The starting design is a 68-residue minibinder set against a glutaredoxin from Negativicutes. Every structure and binding outcome here is computed, and none is measured.

Target: MKNIKIFILHGCPYCHNAMKAWKELTAQEAYQGMTAEWIYEDEHPESAKGFDHYYCPSIFVDETKVYEAHPGDSYEVTAEKVREALNLAR

Starting binder: QYSPEQQELMKKAIEAGREYMKNNGTDDEEEIYGAIKSAVWPRARRELGMSEKEAKEFIKDALKKALQ

Backbone model:
Amino acid sequence: MKNIKIFILHGCPYCHNAMKAWKELTAQEAYQGMTAEWIYEDEHPESAKGFDHYYCPSIFVDETKVYEAHPGDSYEVTAEKVREALNLAR
Amino acid sequence: QYSPEQQELMKKAIEAGREYMKNNGTDDEEEIYGAIKSAVWPRARRELGMSEKEAKEFIKDALKKALQ
């Protein structure tokens, strides 16, 4: 099982969408028991070294970027990308 | 006062704030601040070398401009 890293920021509404999508998807049998490393980049900027992204949330499976949010991304876009990361990591 | 790189980021920050307001029909400054932060925090801190205090003030300035 590959490692999922998700970079987030406090107060970020797009990050809240990713958290909600994760909770809903990992409640499904196909994804039960899967975990991710959730990294508050505004508290731990050093943890983002080596991960090429400019927006949060950003999702990496091992070192591969699966998603980088952009202004205007809907919940549905974010949820599909979270599912993609879960599929790649399992 | 802003360098050329900071000016470019400020444009992105204002656009992110305005896009959020439009898409969500909101004037909640805390939410708009968070949406701007989403778009600019990593670059402001890591590429432009802004301190935490400078990045927060940069986002507050972008928020003010987005609300105009």
């Amino acid at each position: 099982m590959k490692n999922i890293k998700i970079f987030i920021l406090h107060g970020c509404p797009y990050c809240h969408n990713a958290m909600k999508a994760w909770k809903e998807l990992t409640a499904q049998e196909a994804y039960q028991g899967m975990t991710a490393e959730w990294i508050y980049e505004d508290e731990h900027p050093e943890s983002a070294k080596g991960f090429d992204h400019y927006y949060c949330p950003s999702i990496f499976v091992d070192e591969t970027k699966v998603y980088e949010a952009h202004p205007g991304d809907s919940y549905e876009v974010t949820a599909e990308k979270v599912r993609e990361a879960l599929n790649l990591a399992r | 006062q802003y360098s050329p790189e900071q000016q470019e980021l400020m444009k992105k920050a204002i656009e992110a704030g305005r896009e959020y307001m439009k898409n969500n029909g909101t004037d909640d400054e805390e939410e708009i601040y968070g949406a701007i932060k989403s778009a600019v925090w990593p670059r402001a801190r890591r590429e432009l070398g802004m301190s935490e205090k400078e990045a927060k003030e940069f986002i507050k300035d972008a928020l003010k401009k987005a609300l105009q």

The binder's second helix supplies most of the contacts, lying across target loops around L9, E41 and Y54. From its first helix, A16 and E19 rest on target P71, and Y20 on target P13. Each variant makes one or more swaps in the parent, the best design so far.

## Variant 1: K37R

Binder K37, in the second helix, packs against target L9 and D42, forms a salt bridge with D42 and hydrogen-bonds to the H10 backbone. Is predicted binding lower or higher after K37R?

Prediction: Much lower. Arginine keeps both polar links but loses the packing, and neighboring binder S38 gives up a hydrogen bond to the target C56 backbone while gaining contact with C12. The broad arginine tip probably fits less well than lysine's slim one.

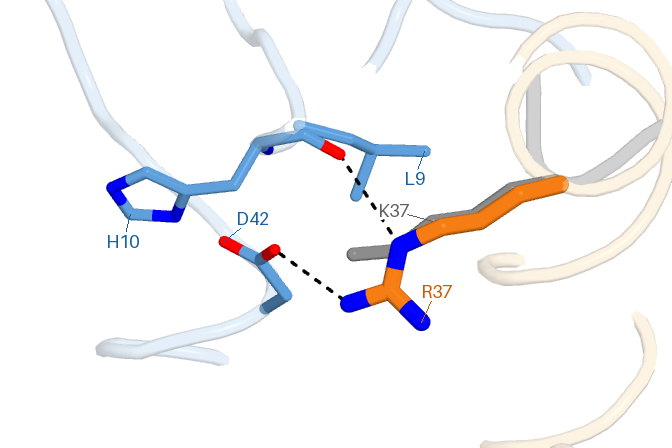
K37R beside target L9, H10 and D42, with the old side chain gray, the new one orange and target residues blue. Throughout, dashed lines are the polar contacts of just the one model drawn; only those that persist from model to model count as bonds in the text.

## Variant 2: R46I

Further along that helix, binder R46 pairs with target E41, rests on A48 and hydrogen-bonds to the backbone of F51 and H53. Does R46I outperform the parent in modelled binding?

Prediction: No, it underperforms. Isoleucine only grazes target E41, P45 and A48. Short and nonpolar, it cannot donate hydrogen bonds to the loop backbone, which likely explains the loss.

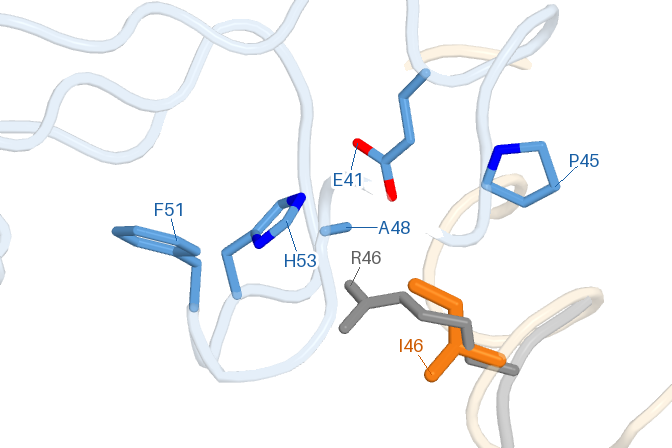
R46I with target E41, P45, A48, F51 and H53.

## Variant 3: G34A, A39D, R43Y

In the second helix, G34 skims target G11, C12 and P13, while A39 sits on target Y55 and R43 on Y54. Do G34A, A39D and R43Y together damage the modelled interface?

Prediction: Yes, binding likely suffers badly, and no reliable bound arrangement emerges. Crowding at 34 or a partly buried charge at 39 could be responsible, but the three swaps cannot be separated.

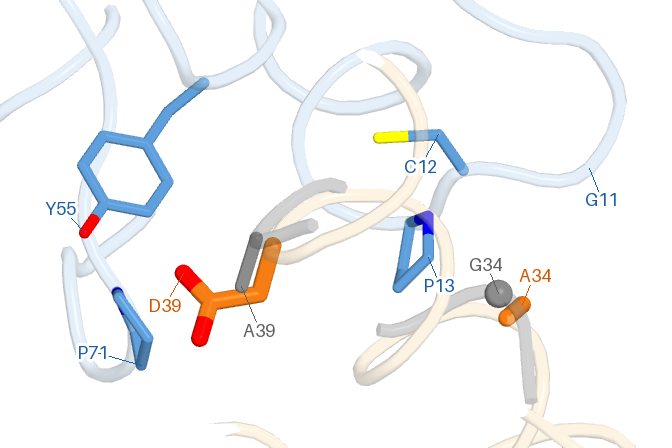
A39D and G34A near target G11, C12, P13, Y55 and P71.

## Variant 4: G34E

Binder G34 has no side chain and lies just within reach of target G11 to P13. What does G34E do to the predicted interaction?

Prediction: It loosens it greatly, leaving the binder's placement uncertain. The helix may pass too close to the target here to admit a side chain this long.

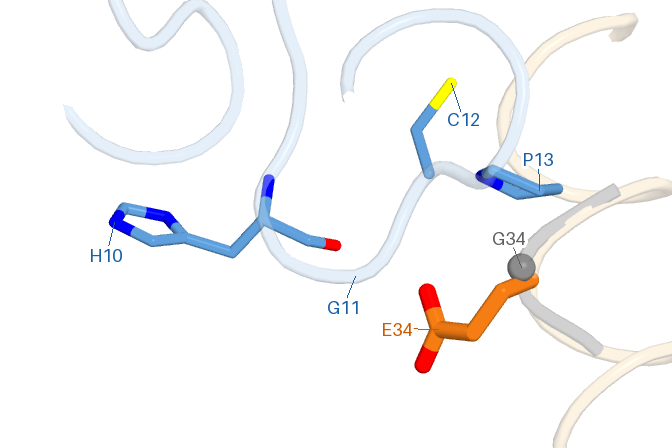
G34E next to target H10, G11, C12 and P13.

## Variant 5: A39L

Binder A39 lays its methyl group against target Y55. Is computed binding lower or higher after A39L?

Prediction: Lower. Leucine keeps Y55 and reaches target P71, and binder A35 settles on target P13, but binder E19 loses P71. The extra bulk seems to displace an existing contact, suggesting that space is limited.

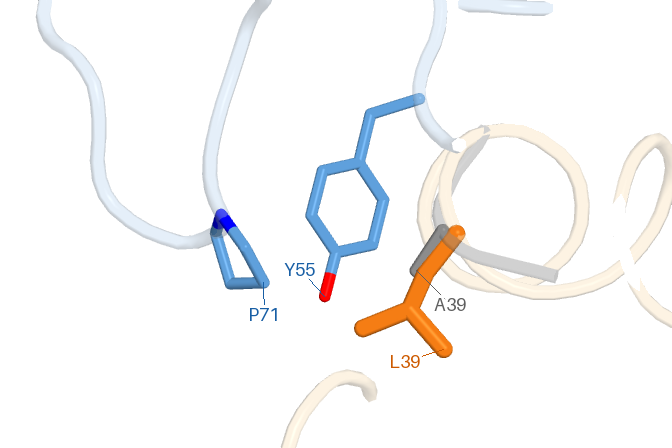
A39L with target Y55 and P71.

## Variant 6: G34I

G34I puts a branched, nonpolar residue where the binder's glycine brushes target G11, C12 and P13. Does this variant beat the parent in predicted binding?

Prediction: No, it falls far short, with no dependable docking. Since glutamate and isoleucine both fare badly here, size is a likelier obstacle than charge.

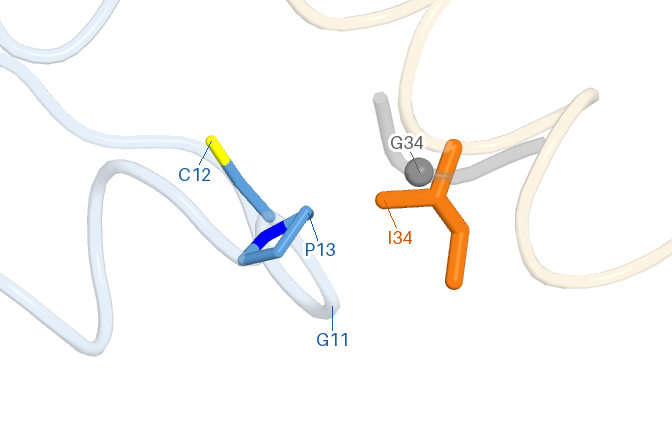
G34I facing target G11, C12 and P13.

## Variant 7: K12A, Y20W, A35L

In the first helix, K12 grazes target Y55 and Y20 rests on P13. In the second, A35 lightly meets target P13 and Y14. Do K12A, Y20W and A35L harm the computed interface?

Prediction: Yes, binding likely suffers severely, and the complex has no trustworthy geometry. Enlarging two residues beside target P13 may overfill that space, though no swap is tested alone.

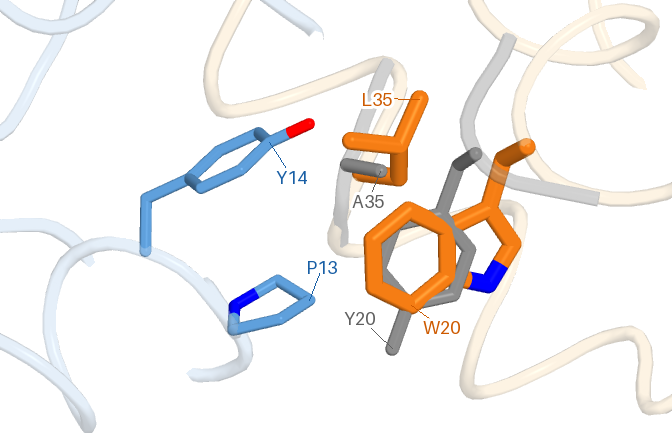
Y20W and A35L around target P13 and Y14.

## Variant 8: A39S

A39S adds a hydroxyl to the binder alanine that sits on target Y55. What does it do to the modelled interaction?

Prediction: It tightens it, and A39S joins the parent. Serine keeps the Y55 contact, and binder A35 now packs on target P13. That gain also appears with leucine, and serine shows no new hydrogen bond to the target, so the contacts leave the improvement unexplained. Staying small probably avoids leucine's penalty.

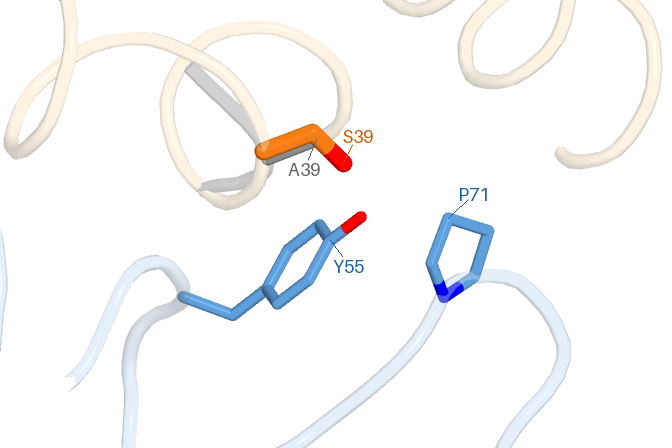
A39S beside target Y55 and P71.

## Variant 9: S38L

Binder S38 nestles against target Y14 and hydrogen-bonds to the C56 backbone through both its own backbone and its side chain. Is expected binding lower or higher after S38L?

Prediction: Far lower, with no credible bound position. Leucine lacks the hydroxyl, and its bulk probably prevents the close approach that a bond between backbones requires.

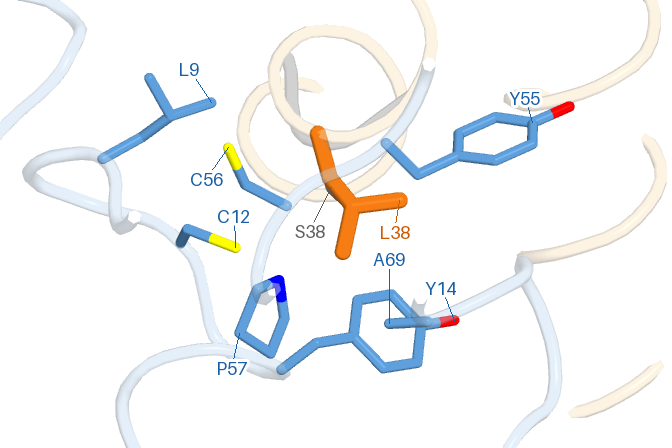
S38L among target L9, C12, Y14, Y55, C56, P57 and A69.

## Variant 10: E31K, K37R, E47R

Along the second helix, E31 brushes target P13, K37 engages L9, H10 and D42, and E47 packs against and hydrogen-bonds to Y54. Does combining E31K, K37R and E47R outperform the parent in modelled binding?

Prediction: No, it underperforms by a wide margin. Binder K31 finds no lasting partner and R47 keeps the Y54 contacts, while R37 again loses target L9. Binder Y20 and S38 come off target Y14, and A35 off P13. K37R, costly alone, may be enough to explain this.

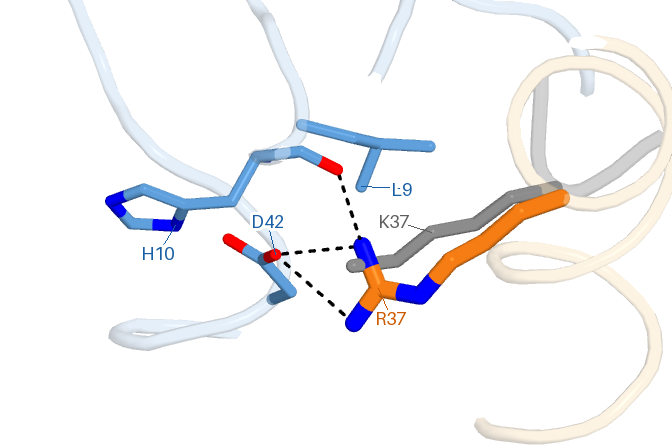
K37R with target L9, H10 and D42.

## Variant 11: P42E

Binder P42, in the second helix, presses against target E41 and Y54. Does P42E damage the predicted interface?

Prediction: Yes, binding likely suffers heavily. The glutamate touches target H53 and Y54 but brings its negative charge close to E41, and binder R46 loses both its salt bridge to E41 and its contact with A48. Repulsion is a plausible cause, perhaps compounded by losing proline's shape.

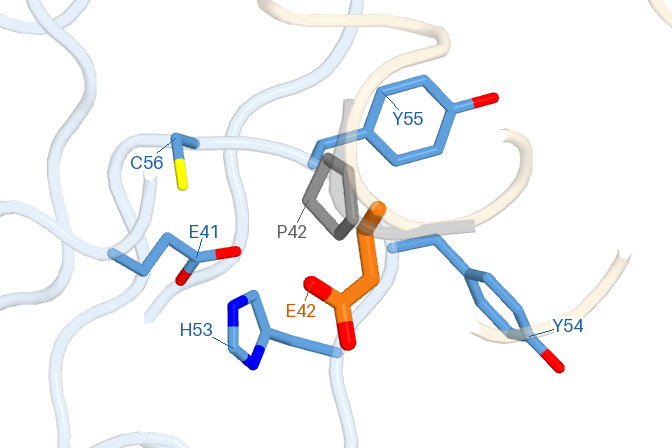
P42E near target E41, H53, Y54, Y55 and C56.

## Variant 12: A35I, K37L, E47Q

Binder A35 rests on target P13, K37 holds L9, H10 and D42, and E47 bonds to Y54. What do A35I, K37L and E47Q do to the computed interaction?

Prediction: They loosen it sharply, and the binder cannot be placed with confidence. Leucine cannot make lysine's salt bridge or hydrogen bond, and isoleucine may crowd target P13, but each swap's share is unknown.

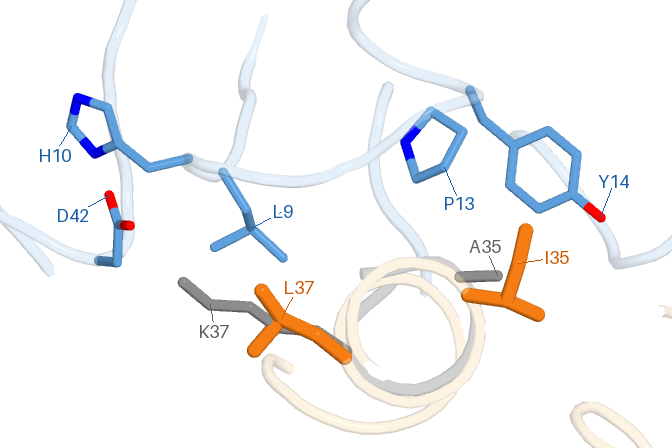
K37L and A35I with target L9, H10, P13, Y14 and D42.

## Variant 13: K12I

In the current parent, first-helix K12 has no consistent contact with the target. Is predicted binding lower or higher after K12I?

Prediction: Higher, so K12I is carried forward with A39S. Isoleucine just reaches target Y55, and binder P42 shifts from target E41 to H53. A nonpolar neighbor may suit the tyrosine ring, but so faint a contact explains little.

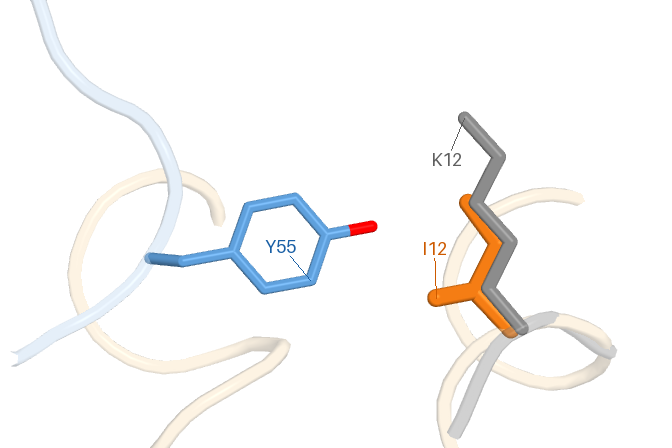
K12I near target Y55.

## Variant 14: A35M, P42Y, R43V

Binder A35 sits on target P13 and P42 on H53 and Y54, while R43 lies against Y54 and now hydrogen-bonds to Y55. Does the variant with A35M, P42Y and R43V surpass the parent in expected binding?

Prediction: No, it trails far behind and yields no convincing complex. Two compact residues grow and a long polar one shrinks, so crowding and lost contacts are both possible causes.

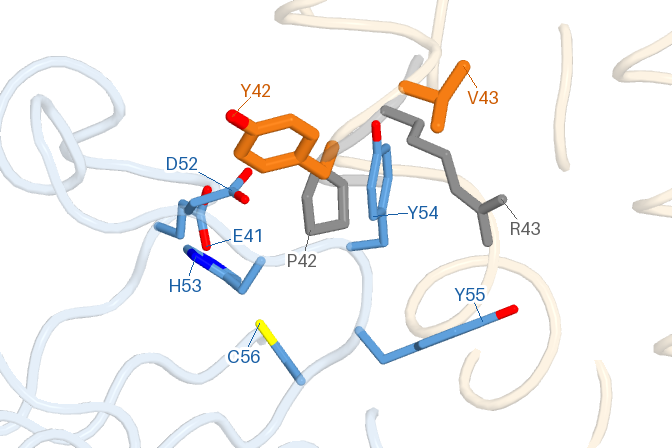
P42Y and R43V against target E41, D52, H53, Y54, Y55 and C56.

## Variant 15: Y20F, R43Y, R46K

Binder Y20 covers target P13 and Y14, and R43 engages Y54 and Y55. Binder R46 pairs with target E41 and bonds to the H53 backbone. Do Y20F, R43Y and R46K hurt the modelled interface?

Prediction: Yes, binding likely suffers greatly. Binder F20 keeps its packing, while Y43 retains target Y54 but loses the bond to Y55. Binder K46 gives up the salt bridge, bonds to the backbone of target F51 and H53, and touches Y54. These modest shifts do not clearly account for so large a drop or single out a swap.

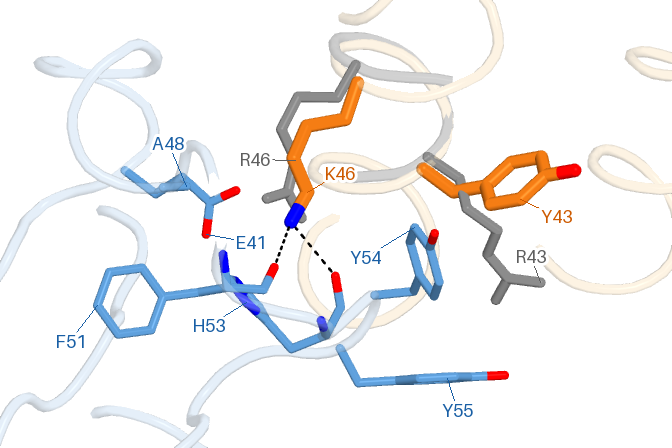
R46K and R43Y with target E41, A48, F51, H53, Y54 and Y55.

## Variant 16: E19V, R45Y, R46K

Binder E19 rests on target P71, R45 in the second helix has no stable target partner, and R46 links to target E41 and H53. What do E19V, R45Y and R46K do to the predicted interaction?

Prediction: They tighten it, and all three enter the parent. Binder V19 keeps target P71, and Y45 adds packing against target P45 and E46. Binder K46 lies against target A48, H53 and Y54, bonding to the F51 and H53 backbone and the H53 side chain. The broader contact plausibly helps, though no single swap can take credit. Lysine at 46 is evidently workable, which shifts suspicion in the previous variant toward Y20F or R43Y.

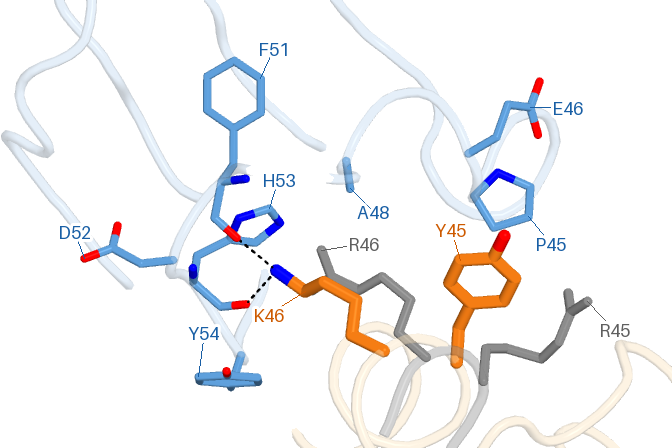
R46K and R45Y with target P45, E46, A48, F51, D52, H53 and Y54.

## What the target wants

The best design carries K12I, E19V, A39S, R45Y and R46K. It is predicted to bind far better than the start, with a confidently modelled interface.

Final binder: QYSPEQQELMKIAIEAGRVYMKNNGTDDEEEIYGAIKSSVWPRAYKELGMSEKEAKEFIKDALKKALQ

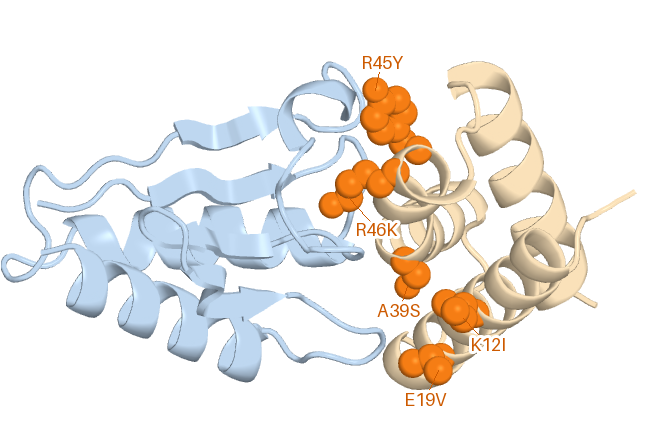
The final complex, with the target pale blue, the binder pale orange and side chains that differ from the start as orange spheres.

The predictions favor a second helix that stays compact where it meets the target: glycine at 34, serine at 38 against the target C56 backbone, and serine at 39 on target Y55. Alanine at 35 also looks worth keeping, although its larger replacements appear only in combinations.

They favor lysine at binder 37 for target L9, H10 and D42, with binder W41 covering L9 and D42 alongside it, and proline at 42. Binder 46 appears to need a long hydrogen-bond donor for the backbone of target F51 and H53, while its salt bridge seems dispensable. Around this core, the best design has tyrosines at 20 and 45, R43 and E47 on target Y54, A16 and V19 on target P71, and isoleucine at 12.

The predictions argue against bulk at binder 34, 38 or 39, arginine at 37, a short nonpolar residue at 46, and a negative charge at 42 facing target E41.